# Editing a minibinder against a Halarchaeum twin-arginine signal protein

## The starting design

The target is a twin-arginine translocation signal domain-containing protein from Halarchaeum, possibly one domain of it. The binder is a helical, 94-residue minibinder.

Target: MDRRTLLRGAGTVALAALAGCAGTESAESSLLVASEDFHFDDDGALVVTAVVSNVGDARHGATVVFAPEVNGELVERRIEVELGAHETRAVETTYGDVDEADVSSLELSVSLEDVR

Starting design: QELIDLRAFLLEAHGEAVARLFERYAPKGDPLEVLRAIIDDIEDYVELDRRARDILNFVLQVIQEFQKENRGDKEIRREARELKKRAIRILQRQ

In silico complex, binder last:
């Protein structure tokens, strides 16, 4: 699989998502998770980050659901956010009981729920 | 086919100048290099208009999907993470 094929596939998915947002503005079509990532802080604790954007012209809110699966165990956290028109915000949470030295696998997912 | 779809969207949504930028780098075949070029060009803007913000949010989502499809490649993850950091920094600057 070459890198051109992956961009073509990813671009098609993203275009479909943007086309969906071109209609009548709703909360679901205005809030998106622009990025999700993780890192370990100076103490070695797991930090999970999401960047949420409101691409609409109205204020919207949601619950950000962090769902990292660490060594096969899902450890969910939920954070409420409210974003004004065109606002981009970074949200993060620190798992003080998850130490980098003890992590053998990590699968991250971040989603939005109760979008309003 | 998918590169043609992306070009058509950029032309319709963001004008000929942005689509022409994508066309300039797409033939090189490196998706992250294309996304980097877009970020580089927008980074020089004094102010972000709505169109530039929409492009950056789109770019972030494309990088995220590419990262997911290549999660076993450390070099791709590192490069994607750096590009995302730059785009996010630009979005939050204003």
């Amino acid at each position: 699989m070459d890198r051109r094929t992956l961009l073509r596939g990813a671009g098609t998915v993203a275009l479909a998502a943007l086309a969906g947002c071109a209609g009548t503005e709703s909360a679901e079509s205005s809030l998106l998770v622009a990025s999700e990532d993780f890192h370990f802080d100076d103490d070695g604790a797991l930090v999970v980050t999401a960047v949420v954007s409101n691409v609409g012209d109205a204020r919207h809110g949601a619950t950000v659901v962090f769902a990292p699966e660490v060594n096969g165990e899902l450890v969910e956290r939920r954070i409420e956010v409210e974003l004004g028109a065109h606002e981009t915000r970074a949200v993060e949470t620190t798992y003080g009981d998850v130490d980098e030295a003890d992590v053998s696998s990590l699968e991250l997912s971040v989603s939005l729920e109760d979008v309003r | 086919q998918e590169l043609i779809d992306l070009r058509a969207f950029l032309l319709e949504a963001h004008g000929e100048a942005v689509a022409r930028l994508f066309e300039r780098y797409a033939p090189k075949g490196d998706p992250l290099e294309v996304l980097r070029a877009i970020i580089d060009d927008i980074e020089d803007y004094v102010e972000l208009d709505r169109r530039a913000r929409d492009i950056l949010n789109f770019v972030l989502q494309v990088i995220q999907e590419f990262q997911k499809e290549n999660r076993g490649d450390k070099e791709i993850r590192r490069e994607a993470r750096e590009l995302k950091k730059r785009a996010i920094r630009i979005l939050q600057r204003q």

All structures and binding effects here are computed, not measured, and may be mistaken. Residues belong to the binder unless labelled as the target's.

Helices 4 and 5 lie against the target's strands, including the stretch from target Ala34 to Asp37. Phe9 in helix 1 and Phe58 in helix 4 meet a hydrophobic helical patch around target Leu18. Each mutant is built from, and compared with, the best design so far, called the working design.

## Glu2→Lys/Glu69→Val/Lys84→Val

Glu2 forms a salt bridge with target Arg8, and Lys84 hydrogen-bonds to target Ser35 and the Glu36 backbone. Glu69, in helix 4, has no stable contact. The mutant is predicted to perform far worse than the starting design.

No reliable pose emerges. Valine cannot make Lys84's hydrogen bonds, and Lys2 could repel target Arg8, but neither effect is isolated.

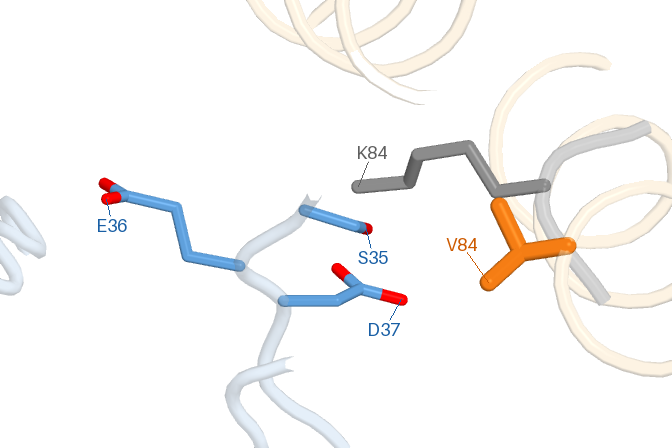
Lys84→Val beside target Ser35, Glu36 and Asp37, with the old side chain gray, the new one orange and target residues blue. Throughout, dashed lines are the polar contacts of just the one model drawn; the text goes by what most predictions agree on, which may be fewer bonds.

## Glu2→Ala/Arg50→Asn/Gln64→Asn

Glu2 pairs with target Arg8. In helix 4, Arg50 engages target Asp57 and His86, while Gln64 rests on target Glu36 and bonds to its backbone. Predictions suggest these edits may make the binder far more potent, and the mutant becomes the working design.

The salt bridges at positions 2 and 50 disappear. Asn50 packs and hydrogen-bonds against target His86, and Asn64 keeps the backbone bond while settling on target Ser35. In the shifted pose, Gln67 bonds to target Asp37 and Gln92 to the target Thr88 backbone. Shorter amides may let the helices seat better.

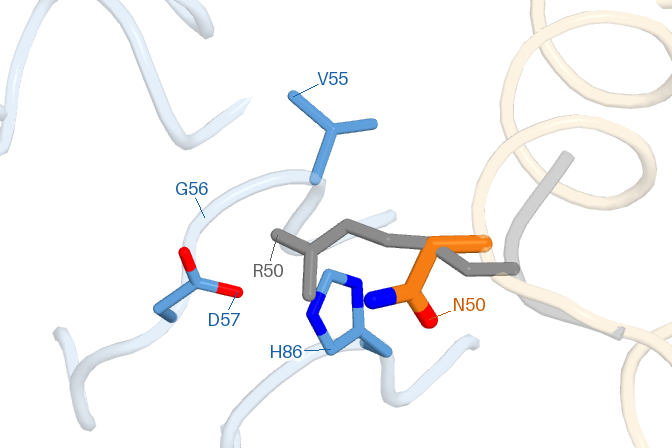
Arg50→Asn with target Val55, Asp57 and His86.

## Gln61→Ile/Val62→Ala/Gln92→Glu

Gln61 lies on target Leu32 and Ala34, while its neighbour Val62 has no lasting contact. Gln92, in helix 5, packs and bonds at target Thr88. Predicted affinity goes down, and the edits are dropped.

Ile61 retains only target Ala34, Ala62 stays free, and Glu92 bonds to the target Ala90 backbone instead. Losing the hold on target Leu32 or Thr88 could explain the decline.

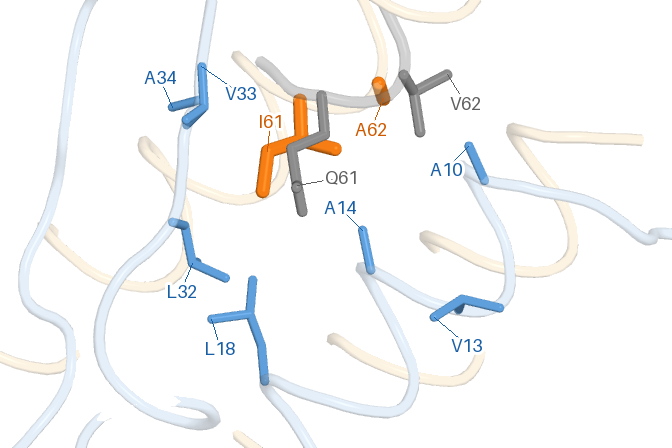
Gln61→Ile and Val62→Ala with target Leu18, Leu32, Val33 and Ala34.

## Ala2→Gly/Phe9→Tyr/Asn64→Gln

Ala2 and Phe9 make no steady contact in the current pose, whereas Asn64 engages target Ser35 and Glu36. If these edits were made, binding would be expected to suffer badly, so the working design stands.

Gly2 and Tyr9 remain out of contact. Gln64 keeps the backbone bond but packs on target Glu36 instead of Ser35, and Gln67 loses target Asp37. The extra methylene may push helix 4 out of place.

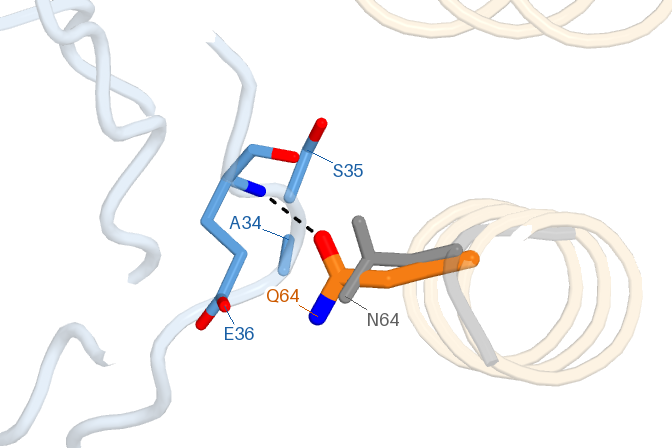
Asn64→Gln with target Ala34, Ser35 and Glu36.

## Gly29→Leu/Glu69→Asp/Arg81→Lys

Gly29, in a loop, and Glu69 have no regular partners. Arg81, in helix 5, pairs with target Asp37 and bonds to the target Phe38 backbone. The modelled complex binds less tightly than the working design, and the mutant is set aside.

Lys81 preserves both interactions, Leu29 gains a backbone bond to target Arg3, and Asp69 stays free. Gln67 again loses target Asp37, which may outweigh the gain.

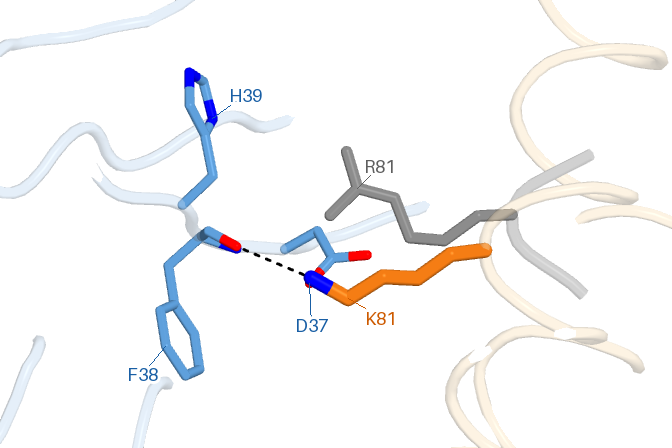
Arg81→Lys with target Asp37, Phe38 and His39.

## Arg81→Lys/Lys84→Asn/Gln92→Ile

All these positions lie in helix 5. Arg81 holds target Asp37 and Phe38, Lys84 holds target Ser35 and Asp37, and Gln92 holds target Thr88. The mutant is predicted to perform far worse and is discarded.

Lys81 keeps only its salt bridge, Asn84 only the bond to target Ser35, and Ile92 moves onto target Ala90. Gln61, Asn64 and Gln67 also lose contacts, suggesting that the polar network along the strand loosens as a whole.

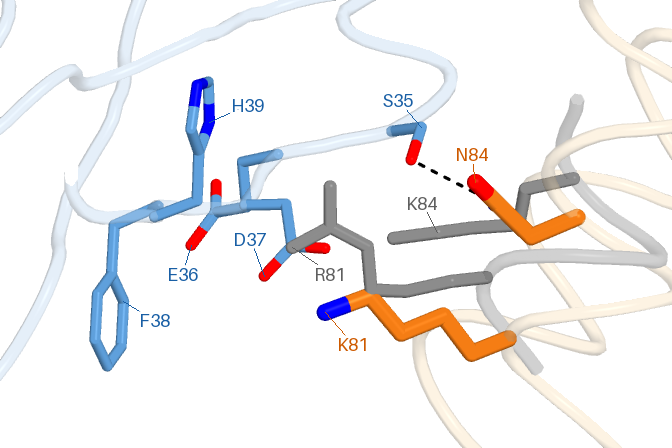
Lys84→Asn and Arg81→Lys along target Ser35 to His39.

## Ala13→Gln/Arg77→Val/Glu82→Ala

Neither Ala13 in helix 1 nor Arg77 and Glu82 in helix 5 touch the target consistently. These edits may render the binder more potent, by prediction, and the mutant becomes the working design.

The new side chains are equally detached, but a shift brings Leu60 onto target Ser35 and Lys68 onto target Glu36. The benefit is presumably indirect.

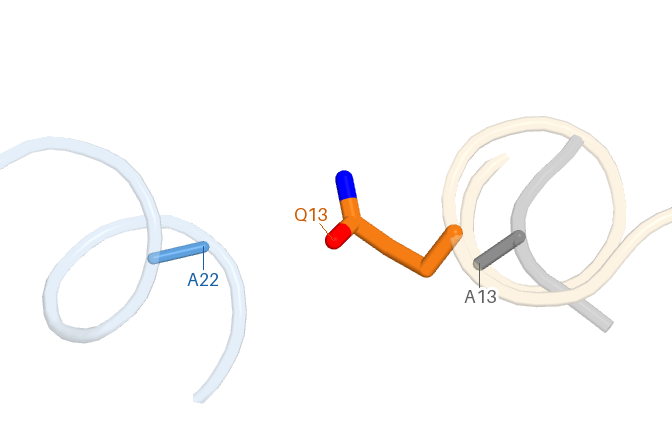
Ala13→Gln with target Ala22, the old binder superimposed on the new pose.

## Leu6→Gln/Gln13→Asp/Phe58→Val

Leu6 and Gln13 in helix 1 and Phe58 in helix 4 lack stable contacts in this pose. Predicted affinity stays about the same, and the working design is retained.

The replacements find no partners either, consistent with these positions contributing little.

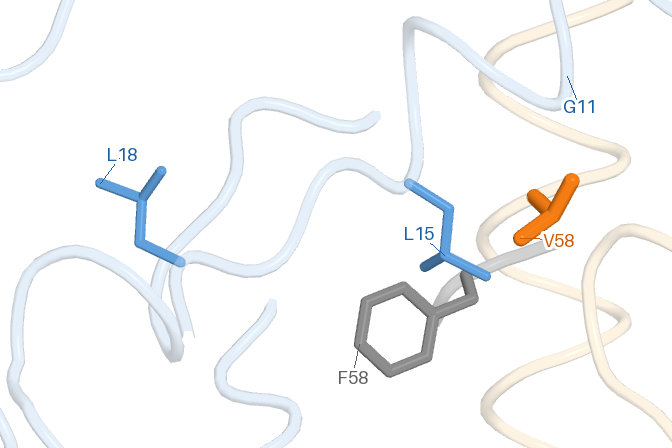
Phe58→Val with target Gly11, Leu15 and Leu18.

## Leu6→Tyr/Glu65→Asp/Phe66→Leu

Leu6 and Glu65 have no steady partners, while Phe66, in helix 4, rests on target Leu6. If these edits were made, predicted binding would be essentially untouched. They are not adopted.

Leu66 keeps the hydrophobic contact, and Tyr6 and Asp65 add none. Arg71 loses its salt bridge to target Glu107, which therefore appears dispensable.

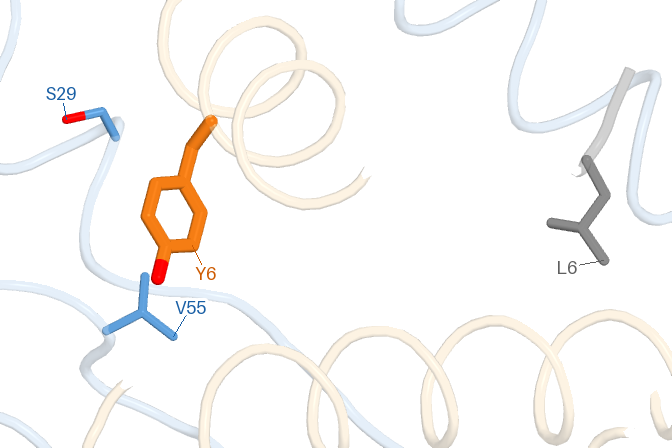
Leu6→Tyr with target Ser29 and Val55, the old binder superimposed on the new pose.

## Asn57→Trp/Arg71→Tyr/Glu79→Tyr

Asn57, in helix 4, bonds to target Ser53 and packs against target Val55. The loop residue Arg71 pairs with target Glu107, and Glu79 is unengaged. The complex is predicted to bind far less tightly, and the edits are rejected.

The mutant has no dependable pose. Since the Arg71 bridge seems expendable, a likelier cause is bulky tryptophan crowding the strand surface where a small amide fits.

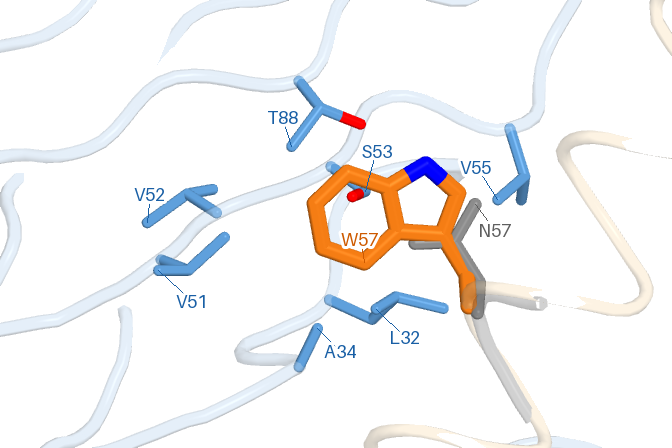
Asn57→Trp with target Ala34, Val51, Ser53 and Val55, the mutant superimposed on the earlier design's pose.

## Ala2→Glu/Asn64→Gln/Val77→Arg

These edits restore starting residues. Ala2 grazes target Leu7, Asn64 engages target Ser35 and Glu36, and Val77 is free. The mutant is predicted to perform far worse, so the working design stands.

Glu2 does not recover its salt bridge, and Arg77 finds no partner. Gln64 again packs on target Glu36, and Leu60 leaves target Ser35, although Arg81 gains packing on target Asp37. This repeated decline with Gln64 suggests that the site prefers the shorter amide, though position 2 changes each time too.

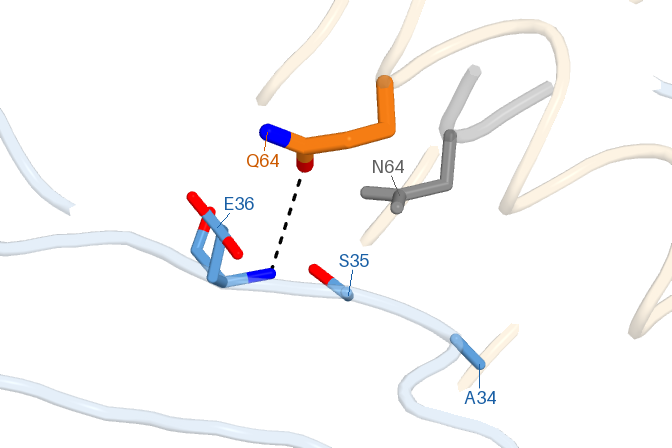
Asn64→Gln beside target Ala34, Ser35 and Glu36.

## Ala2→Leu/Phe9→Tyr/Ile88→Phe

Ala2 brushes target Leu7, Phe9 lies on target Leu18, and Ile88, in helix 5, sits on target Val51. In the model, these edits render the binder far less potent, and they are dropped.

The binder takes a different pose, with Phe88 on target Phe38 and Val103 to Leu106, and Leu2 and Tyr9 out of contact. The ring may be too large for the site at target Val51. Tyr9, present in an earlier large decline, could also contribute.

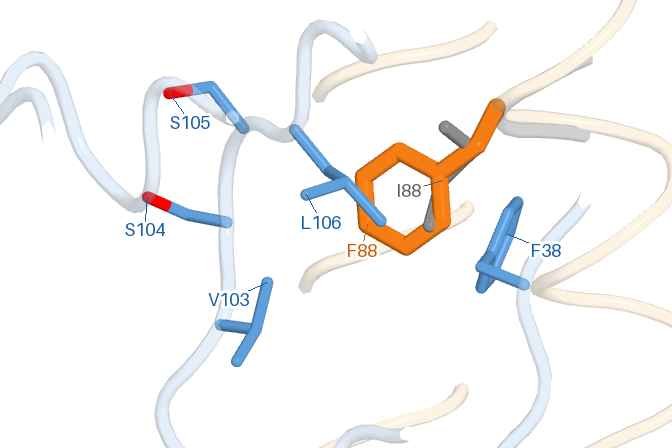
Ile88→Phe with target Phe38 and Val103 to Leu106, the old binder superimposed on the new pose.

## Tyr45→Arg/Gln61→Ile/Ile88→Thr

Tyr45 is a loop residue without steady contact. Gln61 packs on target Leu32 and Ala34 and bonds to the target Val33 backbone, while Ile88 covers target Val51. Predicted affinity goes up, and the mutant becomes the working design.

Ile61 packs on both target Leu32 and Ala34, and its backbone bonds to that of Ala34. Thr88 keeps target Val51, and Arg45 stays free. Arg81 gains packing on target Asp37, while Asn57 loses target Val55 and Lys84 its bond to target Ser35. Isoleucine suits the nonpolar patch, but it also appeared in a mutant predicted to be weaker, so any benefit probably depends on context.

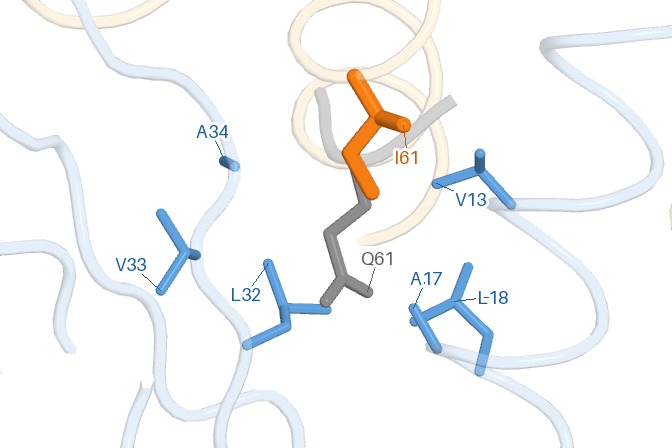
Gln61→Ile with target Leu18, Leu32, Val33 and Ala34.

## Ala26→Lys/Arg53→Glu/Thr88→Gln

Ala26, in helix 2, is unengaged. Arg53, in helix 4, skims target His86, and Thr88 rests on target Val51. If these edits were made, predicted binding would be severely compromised, so they are discarded.

Glu53 packs and bonds at target His86, Gln88 stays on target Val51, and Lys26 is free. Gln92 loses its bond to the target Thr88 backbone, but the contacts do not clearly explain so large a fall.

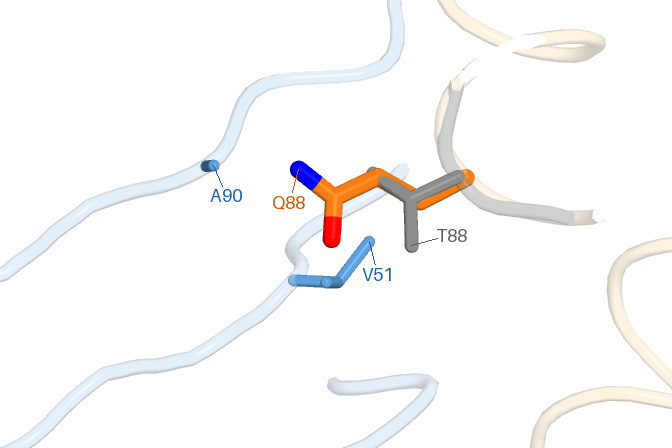
Thr88→Gln with target Val51 and Ala90.

## Leu35→Ala/Phe66→Leu/Lys84→Gln

Leu35, in helix 3, and Phe66 have no stable contacts here. Lys84 spans target Ser35, Glu36 and Asp37. The modelled complex binds about as tightly as the working design, which is kept.

Ala35 and Leu66 stay free, and Gln84 only grazes target Ser35 and Val51. Arg71 loses its salt bridge and Arg81 some packing. A new bond from Asn64 to target Ser35 may compensate, so lysine at 84 seems replaceable.

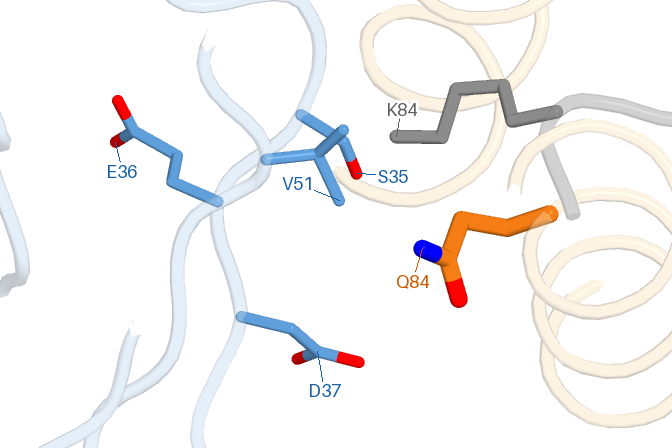
Lys84→Gln with target Ser35, Glu36, Asp37 and Val51.

## Phe22→Arg/Arg53→His/Phe66→Ile

Phe22, in helix 2, and Phe66 are unengaged, and Arg53 lightly touches target His86. The mutant is predicted to perform on par with the working design and is not adopted.

His53 packs on target His86 and bonds to its backbone and to target Thr88, while Asp54 reaches target Val55. Arg22 grazes target Leu7, and Ile66 stays free. Gln92 loses its backbone bond, so gains and losses may cancel.

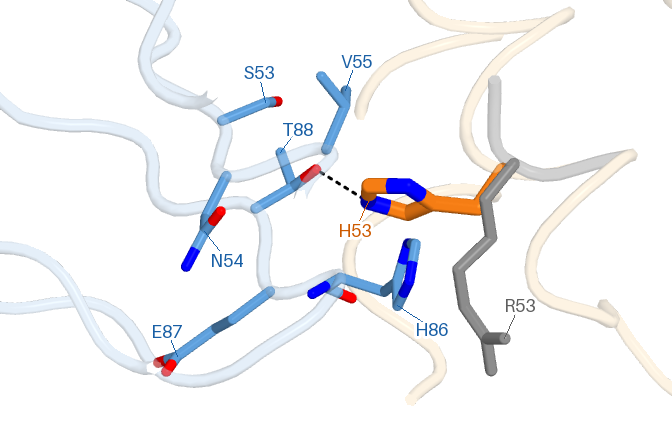
Arg53→His with target Val55, His86, Glu87 and Thr88.

## Leu3→Tyr/Phe9→Leu/Phe58→Gly

Leu3 has no steady partner. Phe9 covers target Leu15 and Leu18, and Phe58 covers target Ala14 and Leu18. Predictions suggest the edits may leave the binder about equally potent, and the working design stays.

Leu9 keeps only target Leu15, Gly58 and Tyr3 make no lasting contact, and Glu69 reaches target Leu6. Aromatic packing on the target's helical patch apparently matters little.

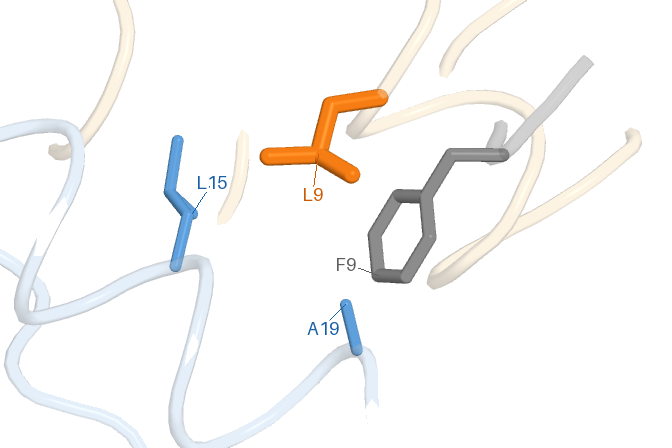
Phe9→Leu with target Leu15 and Ala19, the old binder superimposed on the new pose.

## Phe22→Arg/Ala26→Glu/Leu35→Phe

Phe22 and Ala26 in helix 2 and Leu35 in helix 3 have no persistent target contacts. Predicted affinity stays about the same, and the edits are not kept.

The new residues are likewise unengaged, suggesting that these positions have little bearing on the interface.

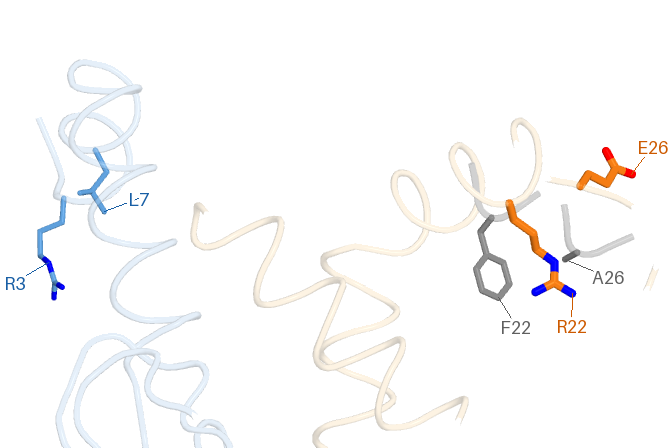
Phe22→Arg and Ala26→Glu with target Arg3 and Leu7.

## The final design

The best design overall combines Glu2→Ala/Arg50→Asn/Gln64→Asn, Ala13→Gln/Arg77→Val/Glu82→Ala and Tyr45→Arg/Gln61→Ile/Ile88→Thr. It is predicted to bind far better than the starting design, with a confidently modelled interface.

Final design: QALIDLRAFLLEQHGEAVARLFERYAPKGDPLEVLRAIIDDIEDRVELDNRARDILNFVLIVINEFQKENRGDKEIVREARALKKRATRILQRQ

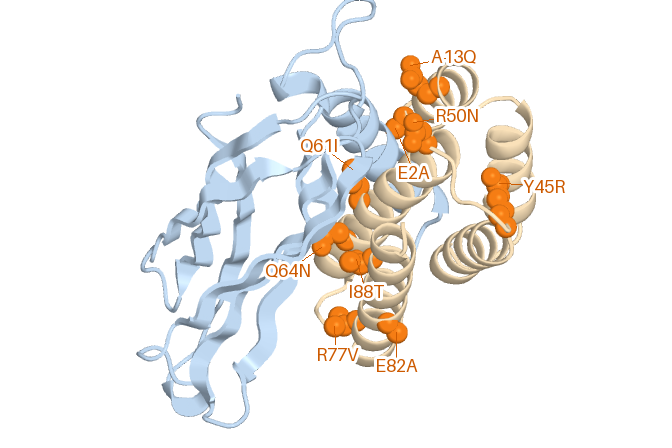
The final complex, with the target pale blue, the binder pale orange and side chains that differ from the start as orange spheres.

## What this target wants

The predictions favor helices 4 and 5 seated along the target's strands, although no edit is tested alone. Short amides suit the polar sites: Asn50 at target His86, Asn57 at target Ser53 and especially Asn64 at target Ser35 and Glu36. Leu60 and Ile61 supply aliphatic packing around target Ala34, and a compact, branched residue at 88, threonine or isoleucine, fits target Val51.

The acidic pair of target Glu36 and Asp37 is met by Gln67, Lys68, Arg81 and Lys84, with glutamine tolerated at 84. Gln92 holds target Thr88, and both mutants replacing it have lower predicted affinity. The Arg71 salt bridge and the aromatic rings at 9, 58 and 66 appear optional.

The predictions argue against glutamine at 64, tryptophan at 57, phenylalanine or glutamine at 88, lysine at 81 and tyrosine at 9. They also disfavor shifts that pull Gln67 from target Asp37. Keeping the helices seated on the strands appears to matter more than adding contacts elsewhere.